# Nanobody design against YoeB

The target is the putative mRNA interferase YoeB from Pseudomonadota.

Target sequence: MNLLWTQDAWEEYLYWQKTDKRVVKKINALIKDAARSPFKGLGKPEPLKENLSGWWSRHITGEHRLVYRVQGEDGDRVLTVAQCRYHY

Starting nanobody, numbered sequentially along the chain: QVQLQESGGGLVQAGGSLRLSCTTSGFIFALYPLSWFRQAPGEEREFVGEIKGNDGETRYADSVKGRFTISRDNAKNTFYLQMNSLKTEDTAVYYCARLRLYNGRPRLEDYDPWGQGTQVTVSS

Co-folded model of the target and the binder:
Amino acid sequence: MNLLWTQDAWEEYLYWQKTDKRVVKKINALIKDAARSPFKGLGKPEPLKENLSGWWSRHITGEHRLVYRVQGEDGDRVLTVAQCRYHY
Amino acid sequence: QVQLQESGGGLVQAGGSLRLSCTTSGFIFALYPLSWFRQAPGEEREFVGEIKGNDGETRYADSVKGRFTISRDNAKNTFYLQMNSLKTEDTAVYYCARLRLYNGRPRLEDYDPWGQGTQVTVSS
């Protein structure tokens, strides 16, 4: 499975690398778990609704969410991270 | 590349109407609150209104409530400011901006990016 970052998500990830290593560890665990099991597992995964339909959310800590989407078929699936600071 | 571009500014008579557009690109449109600001010469940028990303709730500055309406078209990644009952005091450069760092009490530095601005001139 390929991993893609939106520009915003990548900048948020870099922010966490500079400011809080514990949050980085949590994000990494959530991404690894979502790649293995997109719709179940760590962080209380929930499908987003309304204008964000097709995206999923997992809790990082406090007010922060991992927003991601898995698209494609076996062997060609892509996990896209759209947000990892604050929430929608 | 994350971008916002305003359009639709111009000259309008007091009491008239004008619709501004802000076309966005490079980010997921519904993840962020999107706002309109305005700036008259010699003044600071003034909040006009905001639309929340996912739920589409709007809020407005007291000076424009009831006259201005924000809406959006998710298919076009565009949001709008419909300005009715325009007054000469509404004359300003209008900016769209994305609230990047949402913390409940946004400051101007919490917005990124800003559009380049579009002039609205209301004549009596």

All structures and effects on binding here are judgments from a structure prediction model, not measurements.

## CDR3 and CDR1 at target Tyr86 and Trp55

The first candidate has phenylalanine in place of Tyr102, a binder CDR3 residue that only grazes target Tyr86. The model suggests that this leaves affinity about where it was, and the starting design is retained. Phe102 makes the same faint contact, so the tyrosine hydroxyl seems to contribute little.

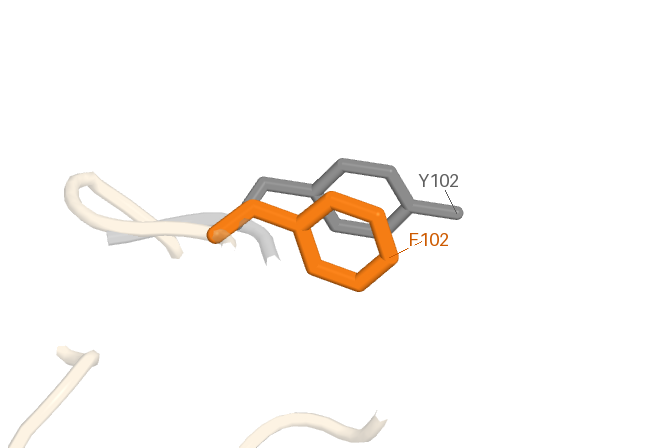
Phenylalanine in place of Tyr102, with the old side chain gray and the new one orange; target residues, blue in close-ups, are too distant to appear here. Only one of the repeated predictions is pictured each time, with dashes for its possible hydrogen bonds; the text follows the consensus of the predictions, so the two can differ.

The next candidate combines valine in place of Ile28 in CDR1 with tyrosine in place of Leu101 in CDR3. Ile28 rests against target Trp55 and Ala82, and Leu101 against target Tyr86. This variant is predicted to bind better and becomes the best design so far. Val28 keeps the contact with Trp55 but not Ala82, while Tyr101 still lies against Tyr86. Pairing aromatic rings may help, although neither replacement is tested alone.

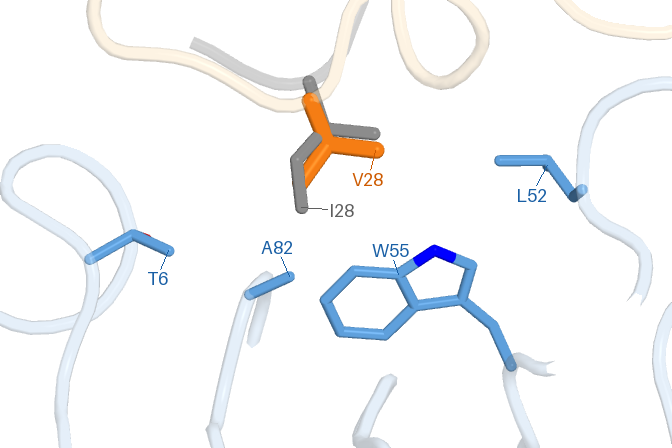
Valine in place of Ile28, with target Thr6, Leu52, Trp55 and Ala82.

On that background comes leucine in place of Tyr102, whose ring still only brushes target Tyr86. The modelled interaction gains strength, and the replacement is carried forward. Leu102 packs against Tyr86, and binder Tyr32 gains packing against target Asp8. Leucine's flexible, branched side chain probably settles against the target ring more readily than tyrosine or phenylalanine can from this position.

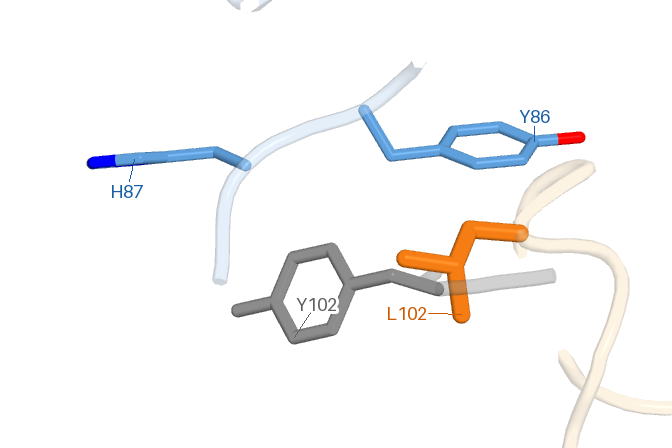
Leucine in place of Tyr102, with target Tyr86 and His87.

## The target's Asn51 loop and Asp8 helix

In CDR2, one candidate has alanine in place of Gly53 and serine in place of Asn54. Gly53 scarcely reaches target Asn51. Asn54 hydrogen-bonds to the backbone of target Asn51 and Leu52, bonds to Asn51 through its own backbone, and leans on Leu52. The computed consequence is roughly preserved binding, and neither replacement is adopted. Ala53 and Ser54 both merely skim Asn51, so the lost hydrogen bonds appear to be worth little overall, perhaps because water can satisfy the same groups.

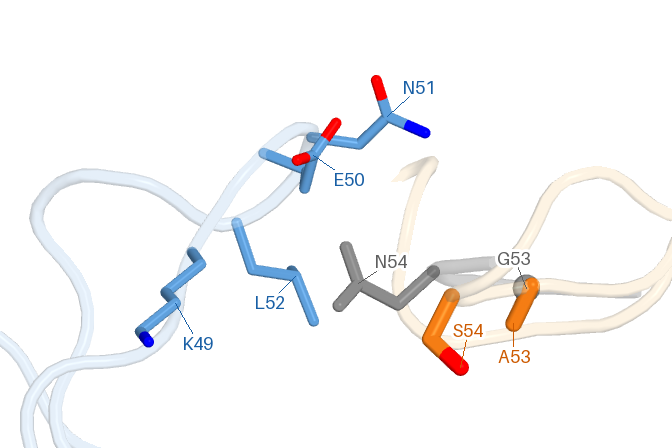
Alanine in place of Gly53 and serine in place of Asn54, with target Lys49, Glu50, Asn51 and Leu52.

Another candidate puts methionine in place of Val28, which sits against target Trp55, and asparagine in place of Arg98, a CDR3 residue salt-bridged to target Asp8. Next to the best design so far, it is predicted to bind far worse and is dropped. The model cannot place this binder reliably, so its contacts are unknown. Neutral asparagine cannot form the salt bridge, and methionine may be too long for its site, but their effects cannot be separated.

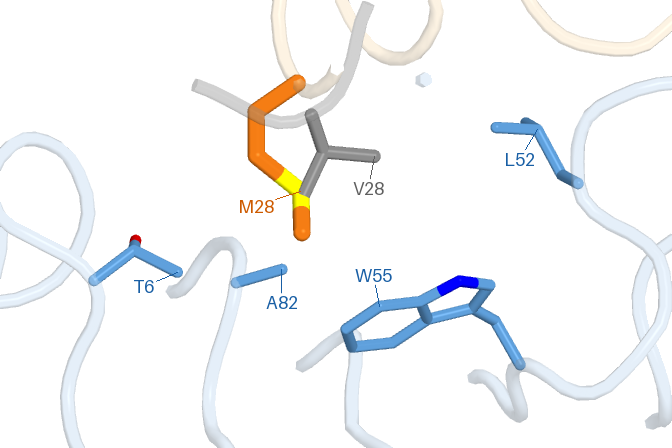
Methionine in place of Val28, with target Thr6, Leu52, Trp55 and Ala82.

Next come glycine in place of Phe27, lysine in place of Tyr32 and phenylalanine in place of Tyr101. In CDR1, Phe27 grazes target Asp8, while Tyr32 hydrogen-bonds to it and packs against it. Tyr101 now touches target Tyr86 only lightly. The model suggests much lower affinity, and the candidate is set aside. Gly27 has no stable contact, Lys32 forms a salt bridge with target Glu12, and Phe101 rests on Tyr86. Binder Arg100 loses its salt bridge, hydrogen bond and packing with Asp8. Disruption around Asp8 is a plausible cause, though no single replacement can be blamed.

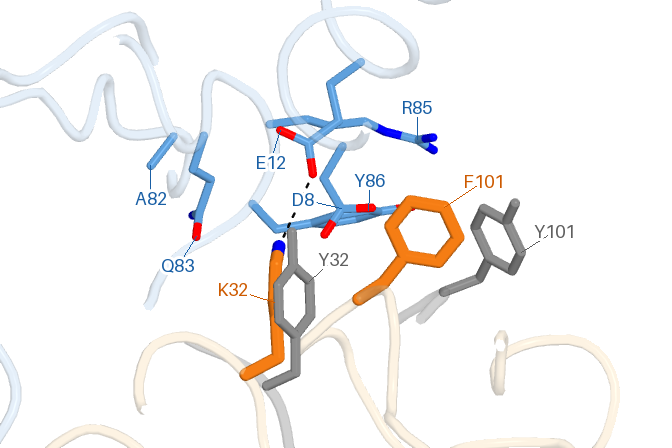
Lysine in place of Tyr32 and phenylalanine in place of Tyr101, with target residues including Asp8, Glu12 and Tyr86.

A further candidate has valine in place of Leu31, glutamate in place of Asn54 and valine in place of Tyr101. Leu31, in CDR1, nestles among target Leu52, Val67, Ala82, Gln83 and Tyr88. Asn54 bonds to the target's Asn51 loop, and Tyr101 brushes target Tyr86. The variant is expected to bind far worse and is not kept. No dependable arrangement of the complex emerges. Shorter side chains may lose packing, and glutamate may be repelled near target Glu50, but these are untangled by no contact evidence.

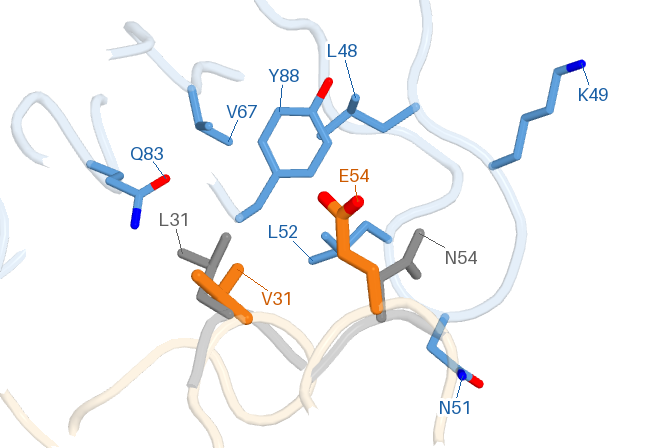
Valine in place of Leu31 and glutamate in place of Asn54, laid onto the earlier design's pose, with target residues including Asn51, Leu52, Val67 and Tyr88.

Serine in place of Asn54 is then tried alone, removing the amide that bonds to the backbone of target Asn51 and Leu52. The modelled interaction keeps about the strength of the best design so far, which stays unchanged. Ser54 retains only the hydrogen bond from its own backbone to Asn51. This again suggests that the asparagine side chain adds little, despite its contacts.

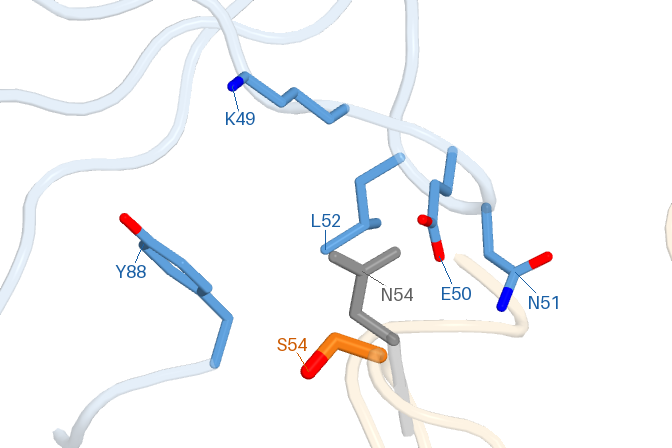
Serine in place of Asn54, with target Lys49, Glu50, Asn51, Leu52 and Tyr88.

## In and around the binder's contact loops

The next candidate has isoleucine in place of Pro33, a CDR1 residue with no lasting target contact. The predicted consequence is weakened binding, so proline stays. Ile33 also makes no stable contact, but other residues shift. Binder Val2 gains packing with target Gln7, as does binder Tyr101 with target Tyr86. Binder Leu31, Tyr32 and Asn74 lose packing with target Gln83, Asp8 and Asn51, respectively. Proline restricts the backbone, so replacing it may alter how CDR1 sits in this design.

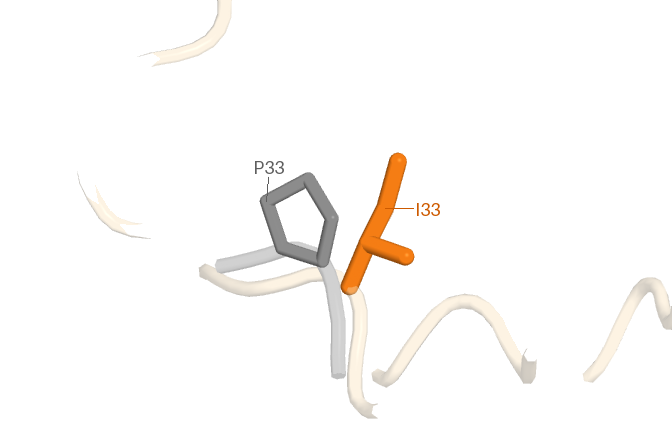
Isoleucine in place of Pro33, with no target residue near enough to draw.

Histidine in place of Tyr32 changes the ring that lies against target Asp8 and hydrogen-bonds to it. Next to the best design so far, this variant binds far worse in the model and is discarded. His32 hardly reaches Asp8. Binder Arg100 loses packing with target Glu12, and binder Leu102 with target Tyr86, although binder Tyr101 gains it there. Histidine is probably too short to put a donor where tyrosine holds its hydroxyl.

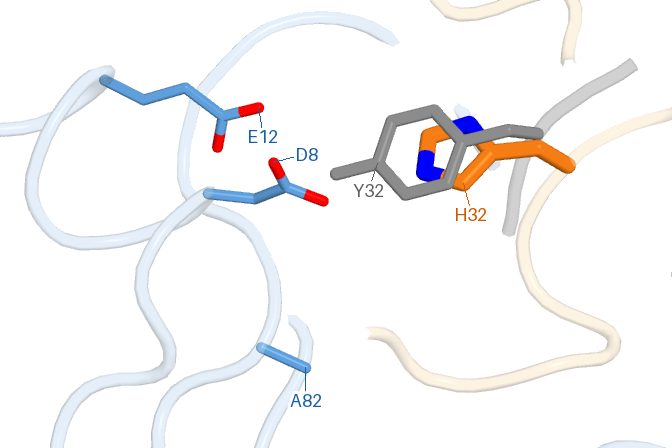
Histidine in place of Tyr32, with target Asp8, Glu12 and Ala82.

Valine in place of Leu102 shortens a side chain that presses against target Tyr86. The model suggests lower affinity than before, and leucine is retained. Val102 only grazes target Tyr86 and His87. Binder Val2 and Tyr101 gain packing with target Gln7 and Tyr86, respectively, while binder Tyr32 loses it with target Asp8. Together with the aromatic residues tried at position 102, this implies that reach and shape matter beyond simple hydrophobicity.

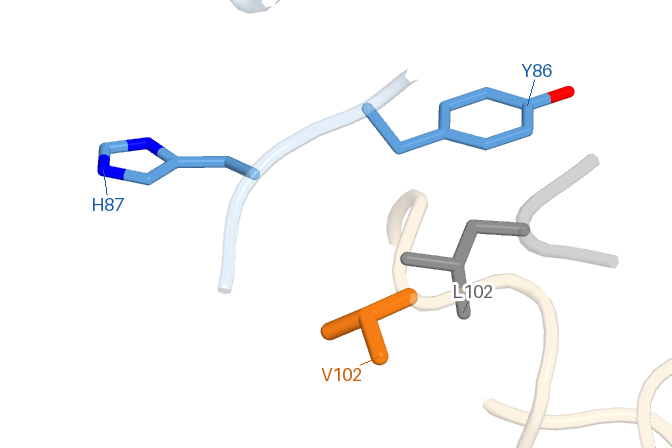
Valine in place of Leu102, with target Tyr86 and His87.

Another candidate combines isoleucine in place of Pro33, alanine in place of Gly53 and asparagine in place of Pro106 in CDR3. Neither proline contacts the target consistently, and Gly53 just brushes target Asn51. The variant is predicted to bind better, and all three replacements enter the best design so far. The new residues touch the target no more than the old ones. Binder Val2 gains packing with target Gln7, while binder Leu31 and Tyr32 lose it with target Gln83 and Asp8. These shifts also accompany the unfavorable Ile33 replacement alone, so the contacts do not explain the gain. A change in loop shape is possible.

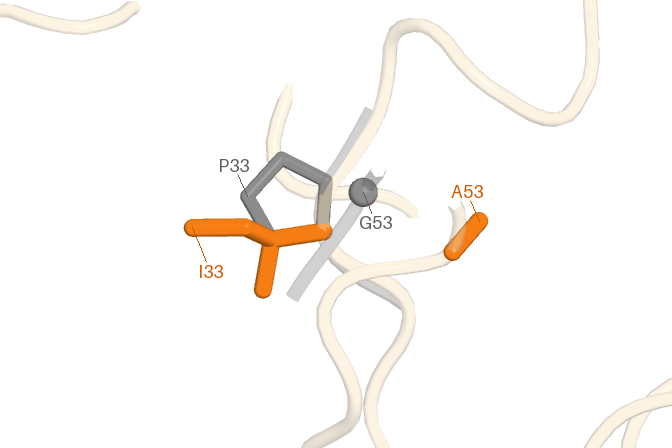
Alanine in place of Gly53 and isoleucine in place of Pro33, with the old binder laid onto the new pose and no target residue near enough to draw.

## The target's acidic pair, Asp8 and Glu12

Tyrosine in place of Arg98 exchanges a salt-bridge partner of target Asp8 for a neutral ring. The computed interaction loses a great deal of strength, and arginine stays. The model finds no convincing placement for this binder. Because the replacement is made alone, it points to a need for Arg98, probably for its positive charge, though poor accommodation of the ring could contribute.

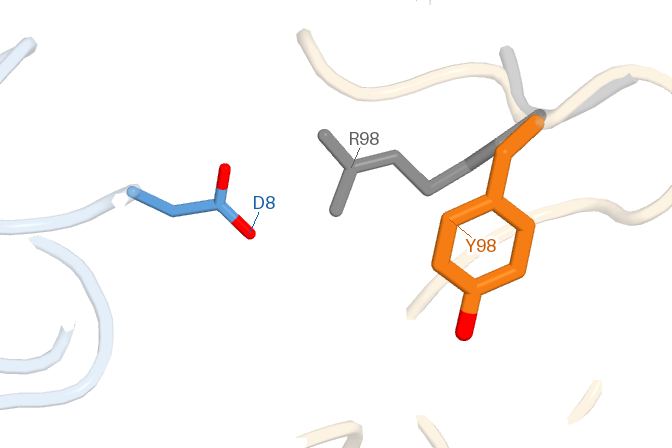
Tyrosine in place of Arg98, laid onto the earlier design's pose, with target Asp8.

The next candidate has arginine in place of Tyr32, which hydrogen-bonds to target Asp8. The predicted consequence is greatly weakened binding, and the candidate is dropped. Arg32 forms a salt bridge with Asp8, and binder Asn103 gains a hydrogen bond to target Glu63 and packing with target Tyr86. However, binder Arg100 loses its hydrogen bond to the Asp8 backbone and its packing with target Asp8 and Glu12. As may also happen with lysine here, the added positive side chain seems to compete with Arg100 for the same acidic patch.

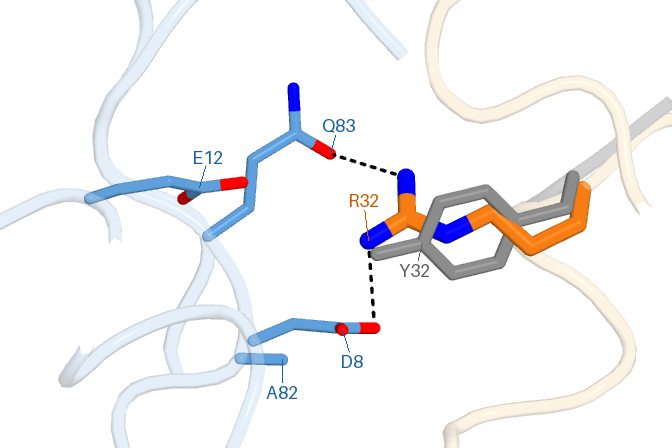
Arginine in place of Tyr32, with target Asp8, Glu12, Ala82 and Gln83.

## The surface around target Leu52 and Trp55

Glycine in place of Ala30 removes the methyl group of a CDR1 residue tucked against target Asn51 and Leu52. Next to the best design so far, the variant is predicted to bind worse, so alanine remains. Gly30 keeps only a faint contact with Leu52. The methyl probably fills a small space, and glycine may also loosen the loop.

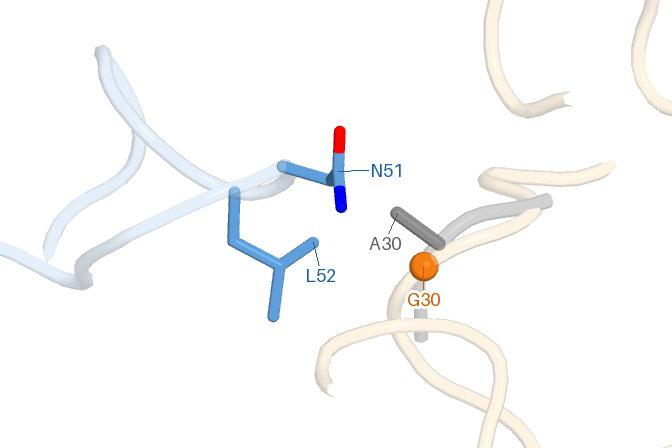
Glycine in place of Ala30, with target Asn51 and Leu52.

Valine in place of Leu31 now comes alone, at a point where the leucine fits against target Leu52, Val67 and Ala82. The model suggests far lower affinity, and the replacement is rejected. The complex is too uncertain for contacts to be read. Valine is shorter and branches closer to the backbone, so it probably cannot fill this hydrophobic site.

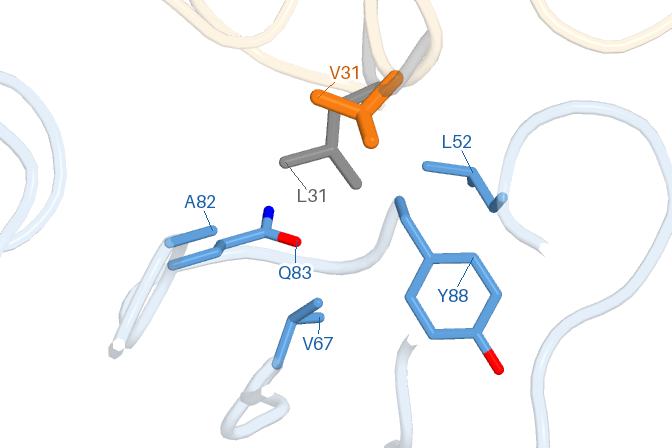
Valine in place of Leu31, laid onto the earlier design's pose, with target Leu52, Val67, Ala82, Gln83 and Tyr88.

Tyrosine in place of Val28 brings an aromatic ring to a position that rests on target Trp55. This variant is expected to bind far worse, and valine stays. The model settles on no trustworthy binding geometry. Since both isoleucine and valine fit here, the likely problem is too little room for the larger ring.

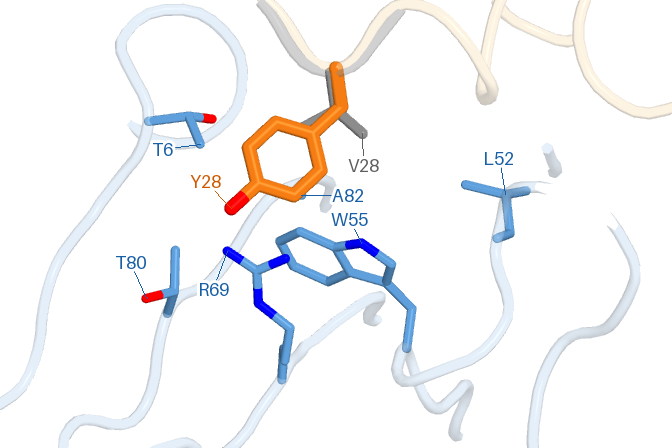
Tyrosine in place of Val28, laid onto the earlier design's pose, with target residues including Thr6, Leu52, Trp55 and Ala82.

Phenylalanine in place of Asn54 changes a residue that now hydrogen-bonds to the backbone of target Lys49, Asn51 and Leu52 and leans on Leu52. The modelled interaction loses strength, so asparagine is kept. Phe54 packs against target Glu50 and Leu52 and preserves the bond from its own backbone to Asn51, while binder Leu31 gains contact with target Tyr88. Serine gives up side-chain bonds in an earlier design without a clear penalty, so the cost here may come from setting a bulky nonpolar ring against polar backbone groups.

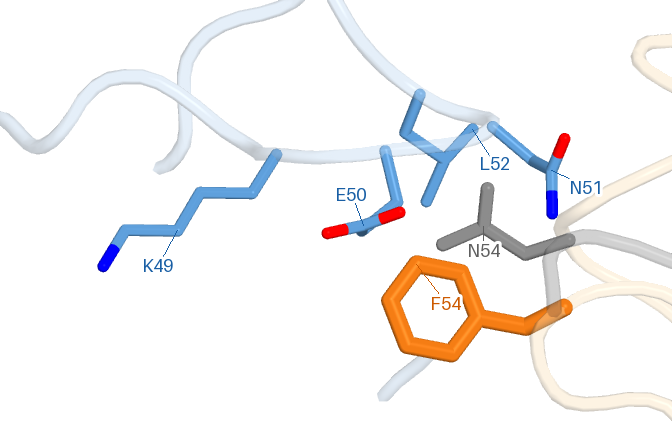
Phenylalanine in place of Asn54, with target Lys49, Glu50, Asn51 and Leu52.

## The whole interface

The best design overall differs from the start by Val28, Ile33, Ala53, Tyr101, Leu102 and Asn106. It is predicted to bind far better than the starting nanobody, and its interface is modelled with confidence.

Final sequence: QVQLQESGGGLVQAGGSLRLSCTTSGFVFALYILSWFRQAPGEEREFVGEIKANDGETRYADSVKGRFTISRDNAKNTFYLQMNSLKTEDTAVYYCARLRYLNGRNRLEDYDPWGQGTQVTVSS

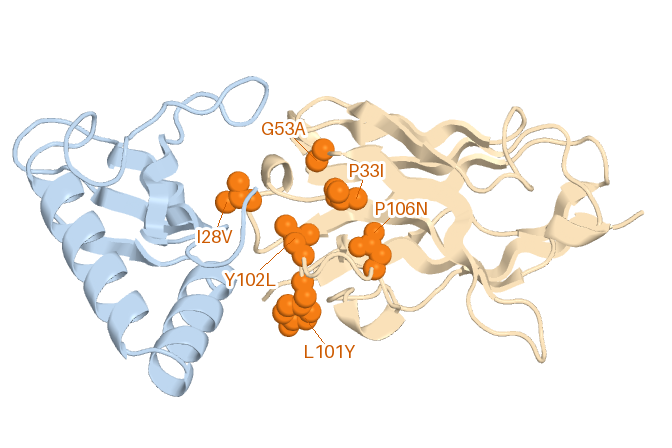
The final complex, with the target pale blue, the binder pale orange and the side chains that differ from the start as orange spheres.

At the target's acidic helix, the predictions favor binder Arg98 paired with Asp8, binder Arg100 spanning Asp8 and Glu12, and a neutral Tyr32 hydrogen-bonding to Asp8. They disfavor removing the charge at binder position 98, and putting histidine or another positive side chain at position 32.

On the hydrophobic surface formed by target Leu52, Trp55, Val67 and Ala82, they favor closely sized aliphatic residues in CDR1: a compact branched side chain at 28, alanine at 30 and leucine at 31. A large ring at 28 and shorter side chains at 30 or 31 are disfavored.

Against target Tyr86, they favor leucine at binder position 102 over valine or an aromatic ring. Binder Tyr101 packs there too, but like Val28, Ile33, Ala53 and Asn106, it is supported as an improvement only in combination. Beside the target's Asn51 loop, the predictions favor a small polar residue at binder position 54, either asparagine or serine, over a bulky hydrophobic one.